Q: The target, a retroviral-type aspartyl protease from Archaea or one domain of it, ends in a phenylalanine that rests against a nanobody's framework. What surrounds it?

The target sequence: MVRRFDRIRIYKDERLLEVDALFDTGSSESYLAERVAEKVGYERYEEPLKVPLAVESYDAEIIGYSTCFLEIAGYRLPTIKALGVIKGLRVDAIVGIDIIEPYEITLEKDRITYKRSPPGPYLF

The starting nanobody: QVQLQQSGGGLVQAGGSLRLSCAASGRTSSILVVGWFRQAPGKEREFVGGILSIGGSTTYADSVRGRFTISRDDAKATVYLQMNSLKPEDTAVYYCATLLSFDPRRRPSQDYIWGQGTQVTVSS

In silico complex, binder last:
Amino acid sequence: MVRRFDRIRIYKDERLLEVDALFDTGSSESYLAERVAEKVGYERYEEPLKVPLAVESYDAEIIGYSTCFLEIAGYRLPTIKALGVIKGLRVDAIVGIDIIEPYEITLEKDRITYKRSPPGPYLF
Amino acid sequence: QVQLQQSGGGLVQAGGSLRLSCAASGRTSSILVVGWFRQAPGKEREFVGGILSIGGSTTYADSVRGRFTISRDDAKATVYLQMNSLKPEDTAVYYCATLLSFDPRRRPSQDYIWGQGTQVTVSS
Repeated sequence: MVRRFDRIRIYKDERLLEVDALFDTGSSESYLAERVAEKVGYERYEEPLKVPLAVESYDAEIIGYSTCFLEIAGYRLPTIKALGVIKGLRVDAIVGIDIIEPYEITLEKDRITYKRSPPGPYLF
Repeated sequence: QVQLQQSGGGLVQAGGSLRLSCAASGRTSSILVVGWFRQAPGKEREFVGGILSIGGSTTYADSVRGRFTISRDDAKATVYLQMNSLKPEDTAVYYCATLLSFDPRRRPSQDYIWGQGTQVTVSS
């Protein structure tokens, strides 16, 4: 498990928010803290989902999701992403394997980089 | 399980208009976003525009803003891409794609379901 903080931008509708994100290869999915999701907008579930989350060392409560664009290391990812929203998350955002692997993001000693230039999901 | 059927497309002179359709079938209530993408020969697939299922807000790439409009017909579960003032640079295979409900218990959560593609050719 490798962890690195870096700033990311979140675009939703006409809103732009810049936050510190934890890049975490131990997380299979990507998430926003509730406080961040409230600023950009999100959809609530009727019932929260409980899932194990390594960063929290206990089951997290996923209360909804946000559909947004992400800009990472100066590159705006080309598809809208769905990020789970966690109540009480101590970091602003988590970028997990669901984004790290398809875009070949490298967690270097002092920065986040892309293995290819231009980066893009291999899904095309 | 969602299936997308595209229609429309073809050959048109510069300055002309075309309307593309993307009809969804299956569990269409799980659709969060319908997006339009295009890929010209030898180029990477790029985002054109999208529409959210809830609220219906639209987003467009800068290269098409003001010329392309996305709309939907909920009764037909169909999303349209109206393309006006077409340029030779708009020549590409156009794809619709949908992002389904976020569910971290089912992986991968960032997968899009893609339509079959339709060719748009804009002649000088």

A: The site is mostly strands, with hydrophobic side chains among charged loop residues. All structures and binding outcomes here are predicted from modelled complexes, not measured. Numbering runs sequentially along each chain. Each step substitutes a nanobody residue in the parent sequence, the best design so far.

Q: Is Pro104→Tyr an improvement or a regression?

A: A predicted regression. This CDR3 proline packs against target Leu49, Val51 and Ile62, while the variant has no reliable pose. Tyrosine may be too bulky, or the loop may need proline's rigidity.

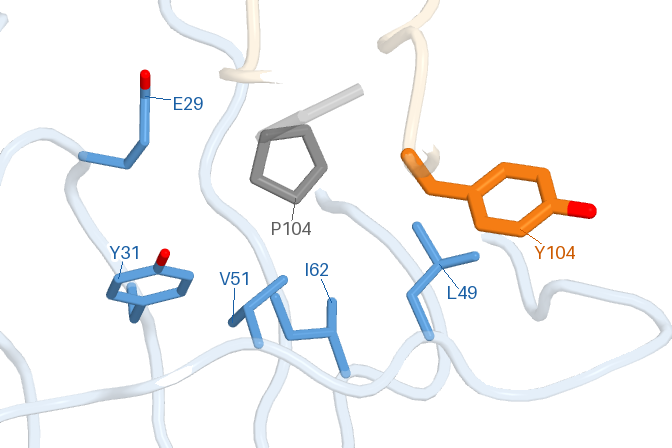
Pro104→Tyr overlaid on the parent's pose near Leu49, Val51 and Ile62, with the old side chain gray, the new orange and target residues blue. Throughout, dashed lines are the polar contacts of just the one model drawn; some don't hold up in repeat predictions, and the text doesn't count them.

Q: With Tyr112→Val, does the binder hold on any differently?

A: Yes, it is predicted to lose hold. The CDR3 tyrosine lies against target Thr79 and hydrogen-bonds to the Ile80 backbone. Valine, short and nonpolar, probably cannot replace it, and the placement becomes uncertain.

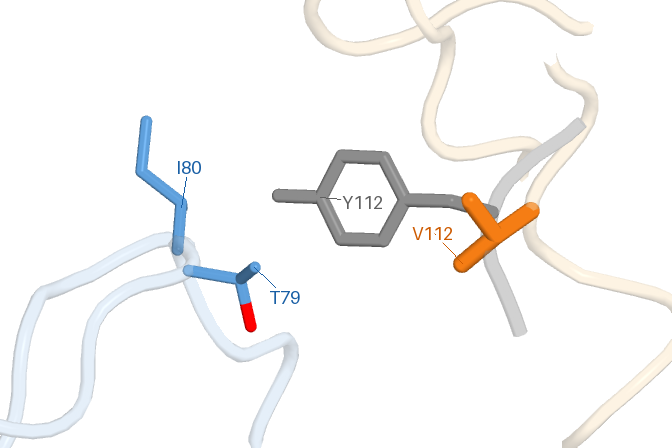
Tyr112→Val overlaid near target Thr79 and Ile80.

Q: Does Arg107→Lys improve binding?

A: No, predicted binding declines. This CDR3 arginine only grazes target Ser28 and Glu29, yet lysine, with the same charge, yields no dependable pose. Such light contacts do not explain the loss.

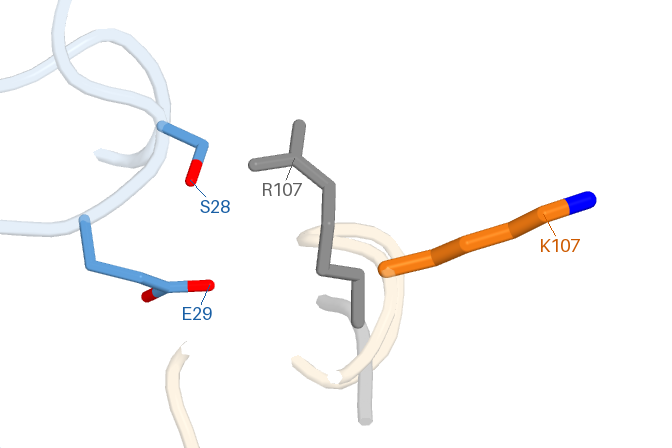
Arg107→Lys beside target Ser28 and Glu29.

Q: Any binding penalty from Leu52→Lys?

A: Yes, a predicted penalty. The CDR2 leucine brushes target Lys12, Asp13 and Thr67. Lysine leaves the complex unsettled, so a positive charge near Asp13 is apparently not enough.

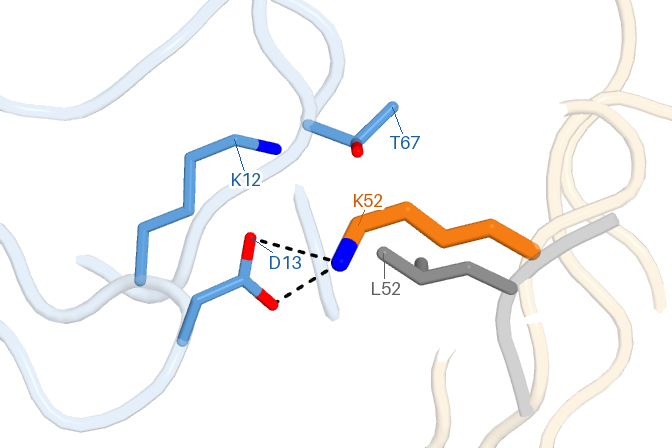
Leu52→Lys beside target Lys12, Asp13 and Thr67.

Q: Should Tyr112→Thr bind worse than the parent sequence?

A: Yes, it is expected to, and its pose is unclear. Threonine offers a hydroxyl but is as short as valine, suggesting that engaging target Thr79 and Ile80 takes tyrosine's reach or ring.

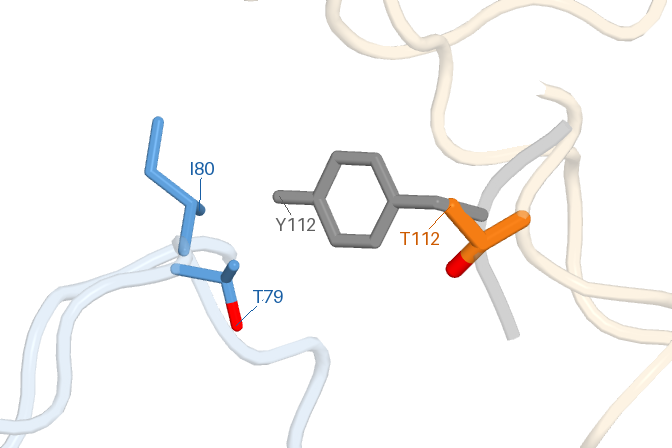
Tyr112→Thr overlaid near target Thr79 and Ile80.

Q: Is Leu32→Phe a gain or a setback?

A: A computed setback. The CDR1 leucine nestles against target Tyr65 and Thr67. Phenylalanine is also hydrophobic but gives no trustworthy arrangement, perhaps because its rigid ring fits poorly.

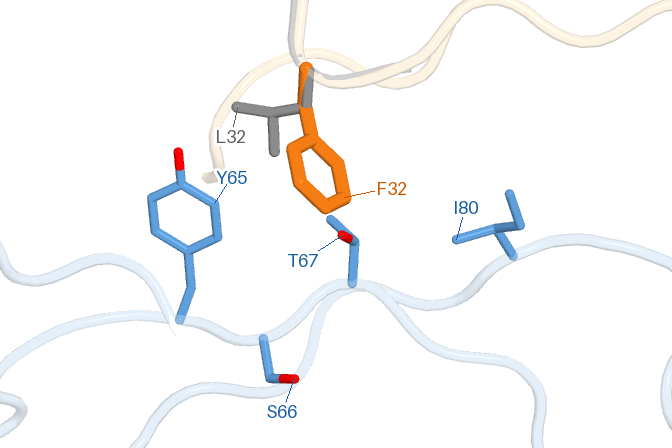
Leu32→Phe overlaid near target Tyr65 and Thr67.

Q: Does Leu32→Tyr change the binder's grip?

A: Yes, the predicted grip weakens, again without a clear pose. Adding a hydroxyl does not rescue the ring, so the space beside target Tyr65 and Thr67 seems better suited to leucine.

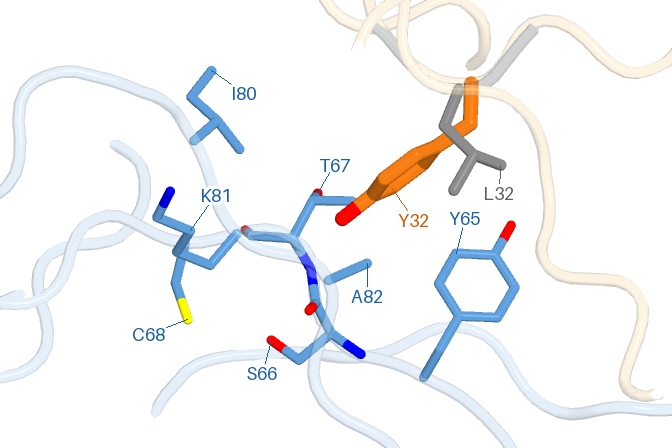
Leu32→Tyr overlaid near target Tyr65, Thr67 and Ile80.

Q: Is binding improved by Ser53→Leu?

A: No, modelled binding falls. This CDR2 serine has no consistent target contact, and the variant cannot be placed reliably. The contacts offer no explanation, though leucine might disturb the loop itself.

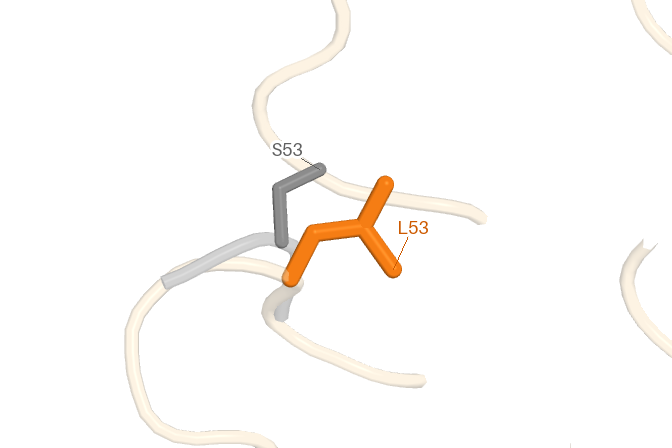
Ser53→Leu overlaid, with no target residue close enough to draw.

Q: Does Gln110→Asn carry a penalty?

A: None; it brings a predicted bonus and becomes the parent sequence. The shorter CDR3 amide keeps glutamine's hydrogen bonds to target Asp98 and the Ala82 backbone. It still packs against Lys81, but now rests on Ala82 instead of Asp98. Binder Phe102 also gains contact with target Tyr31, so the loop may sit more snugly.

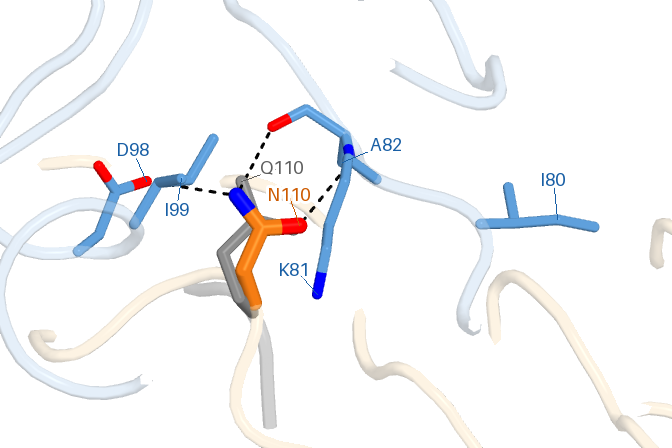
Gln110→Asn beside target Lys81, Ala82 and Asp98.

Q: Should Ser57→Leu bind worse than this parent?

A: Yes, far worse by prediction, with no convincing pose. The CDR2 serine hydrogen-bonds to target Asp13. Leucine's side chain cannot, and would likely put hydrophobic bulk beside the carboxylate.

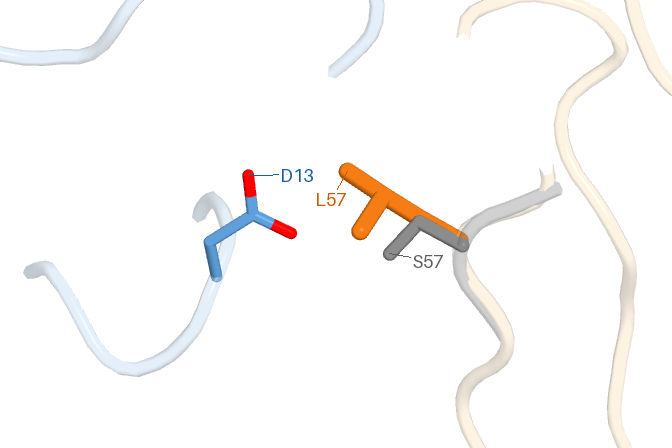
Ser57→Leu overlaid near target Asp13.

Q: Is Ser57→His an improvement or a regression?

A: A large predicted regression, also leaving the placement in doubt. Histidine can donate a hydrogen bond, so serine's small size may matter as much as its polarity beside target Asp13.

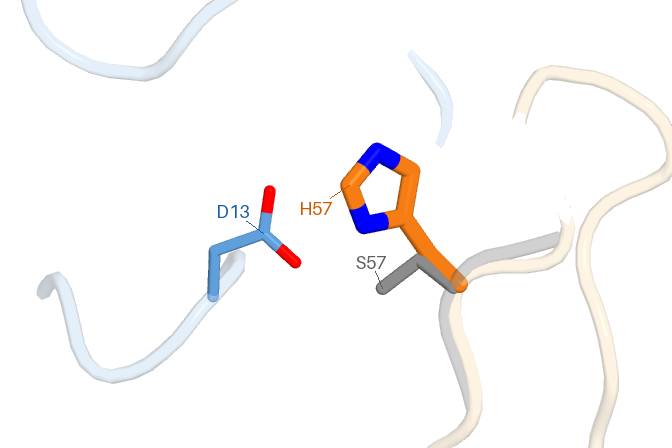
Ser57→His overlaid near target Asp13.

Q: If we swap in Leu52→Arg, does the hold change?

A: Yes, it is predicted to hold better, and the substitution is carried forward. Leucine only skims target Lys12 and Thr67. Arginine forms a salt bridge with Asp13, packs against Thr67, and hydrogen-bonds to that threonine's side chain and backbone. These gains apparently outweigh the like charge of nearby Lys12. Arginine's broad guanidinium can engage several partners at once, which may set it apart from lysine, although lysine was tried in an earlier parent.

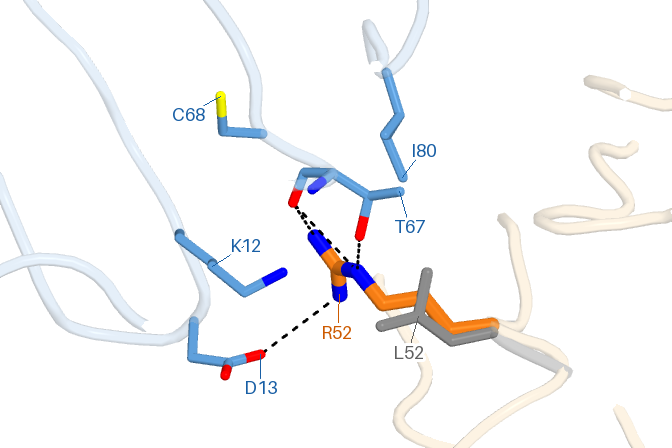
Leu52→Arg beside target Lys12, Asp13 and Thr67.

Q: Does Pro104→Ile improve on the parent sequence?

A: No, predicted binding declines sharply. Proline here packs against target Ile62, whereas isoleucine gives no settled pose. Since tyrosine also loses ground, proline's compact ring and backbone constraint probably matter beyond hydrophobicity.

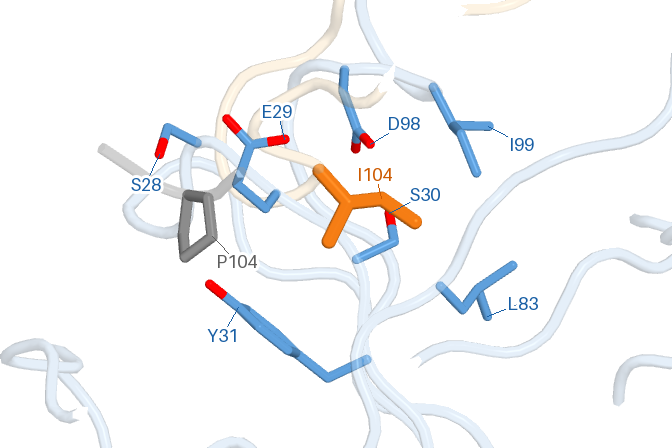
Pro104→Ile overlaid near target Glu29, Tyr31 and Leu83.

Q: Any binding penalty from Ile54→Ala?

A: None; predicted binding rises, making this the new parent sequence. Both residues touch target Glu43 from CDR2, so the contacts do not explain the gain. Less hydrophobic bulk beside a charged group may help.

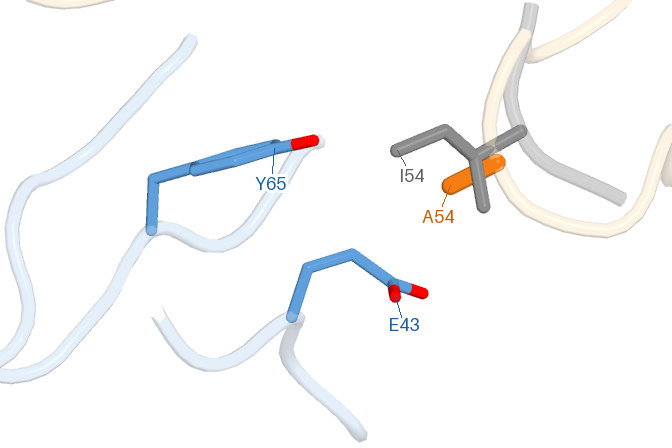
Ile54→Ala beside target Glu43 and Tyr65.

Q: In this parent, should Leu32→Phe bind worse?

A: Yes, it is expected to be much worse. Leucine still packs against target Tyr65 and Thr67, and phenylalanine again lacks a credible pose. The accepted substitutions do not appear to make a ring welcome.

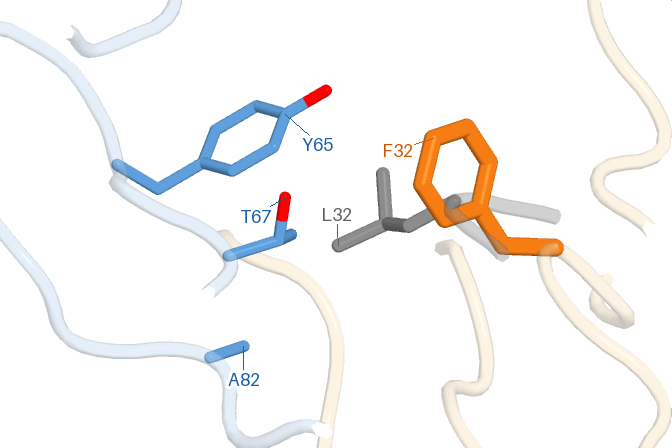
Leu32→Phe beside target Tyr65, Thr67 and Ala82.

Q: Is Arg52→Leu a gain or a setback?

A: A predicted setback, so arginine stays. The salt bridge to target Asp13 and hydrogen bonds to Thr67 vanish, leaving glancing contact with Lys12, Thr67 and Ile80. Binder Ser57 regains its hydrogen bond to Asp13, apparently without making up the loss.

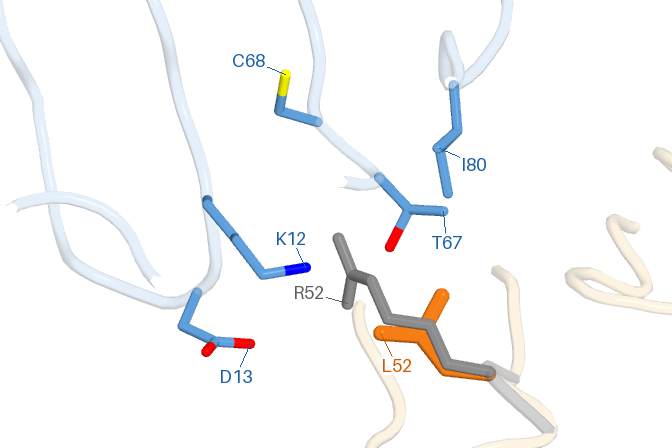
Arg52→Leu beside target Lys12, Asp13 and Thr67.

Q: Which design is best overall?

A: The one carrying Leu52→Arg/Ile54→Ala/Gln110→Asn. It is predicted to bind far better than the start, though confidence in its interface is moderate.

Its sequence: QVQLQQSGGGLVQAGGSLRLSCAASGRTSSILVVGWFRQAPGKEREFVGGIRSAGGSTTYADSVRGRFTISRDDAKATVYLQMNSLKPEDTAVYYCATLLSFDPRRRPSNDYIWGQGTQVTVSS

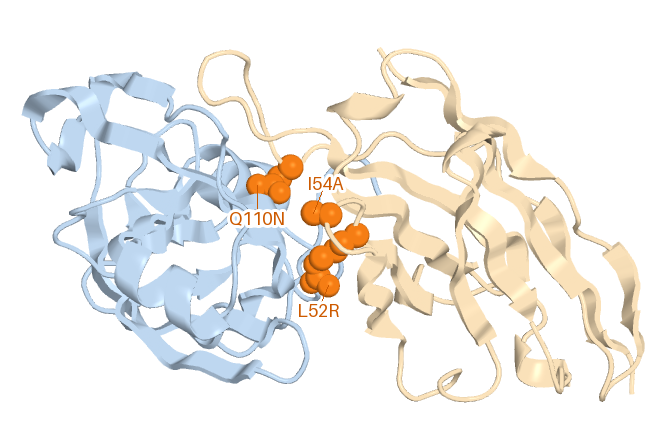
The final complex, with the target pale blue, the binder pale orange and the substituted side chains as orange spheres.

Q: What does this target want from a binder?

A: The predictions favor arginine at binder position 52 for target Asp13 and Thr67, a short amide at 110 for Ala82 and Asp98, and alanine over isoleucine at 54, beside Glu43. They favor keeping the binder's Leu32 against target Tyr65 and Thr67, Pro104 against Leu49 and Ile62, and Tyr112 along Thr79 and Ile80.

Binder Phe102 also packs broadly across target Tyr31, Ile62 and Ala82 through Gly84, while the framework covers Phe69, Thr79 and Phe124, but no substitution tests those binder positions.

The predictions disfavor aromatic rings at binder position 32, replacing Pro104, shortening Tyr112, enlarging Ser53 or Ser57, and lysine at 52 or 107. Shape and reach seem to matter as much as charge or hydrophobicity.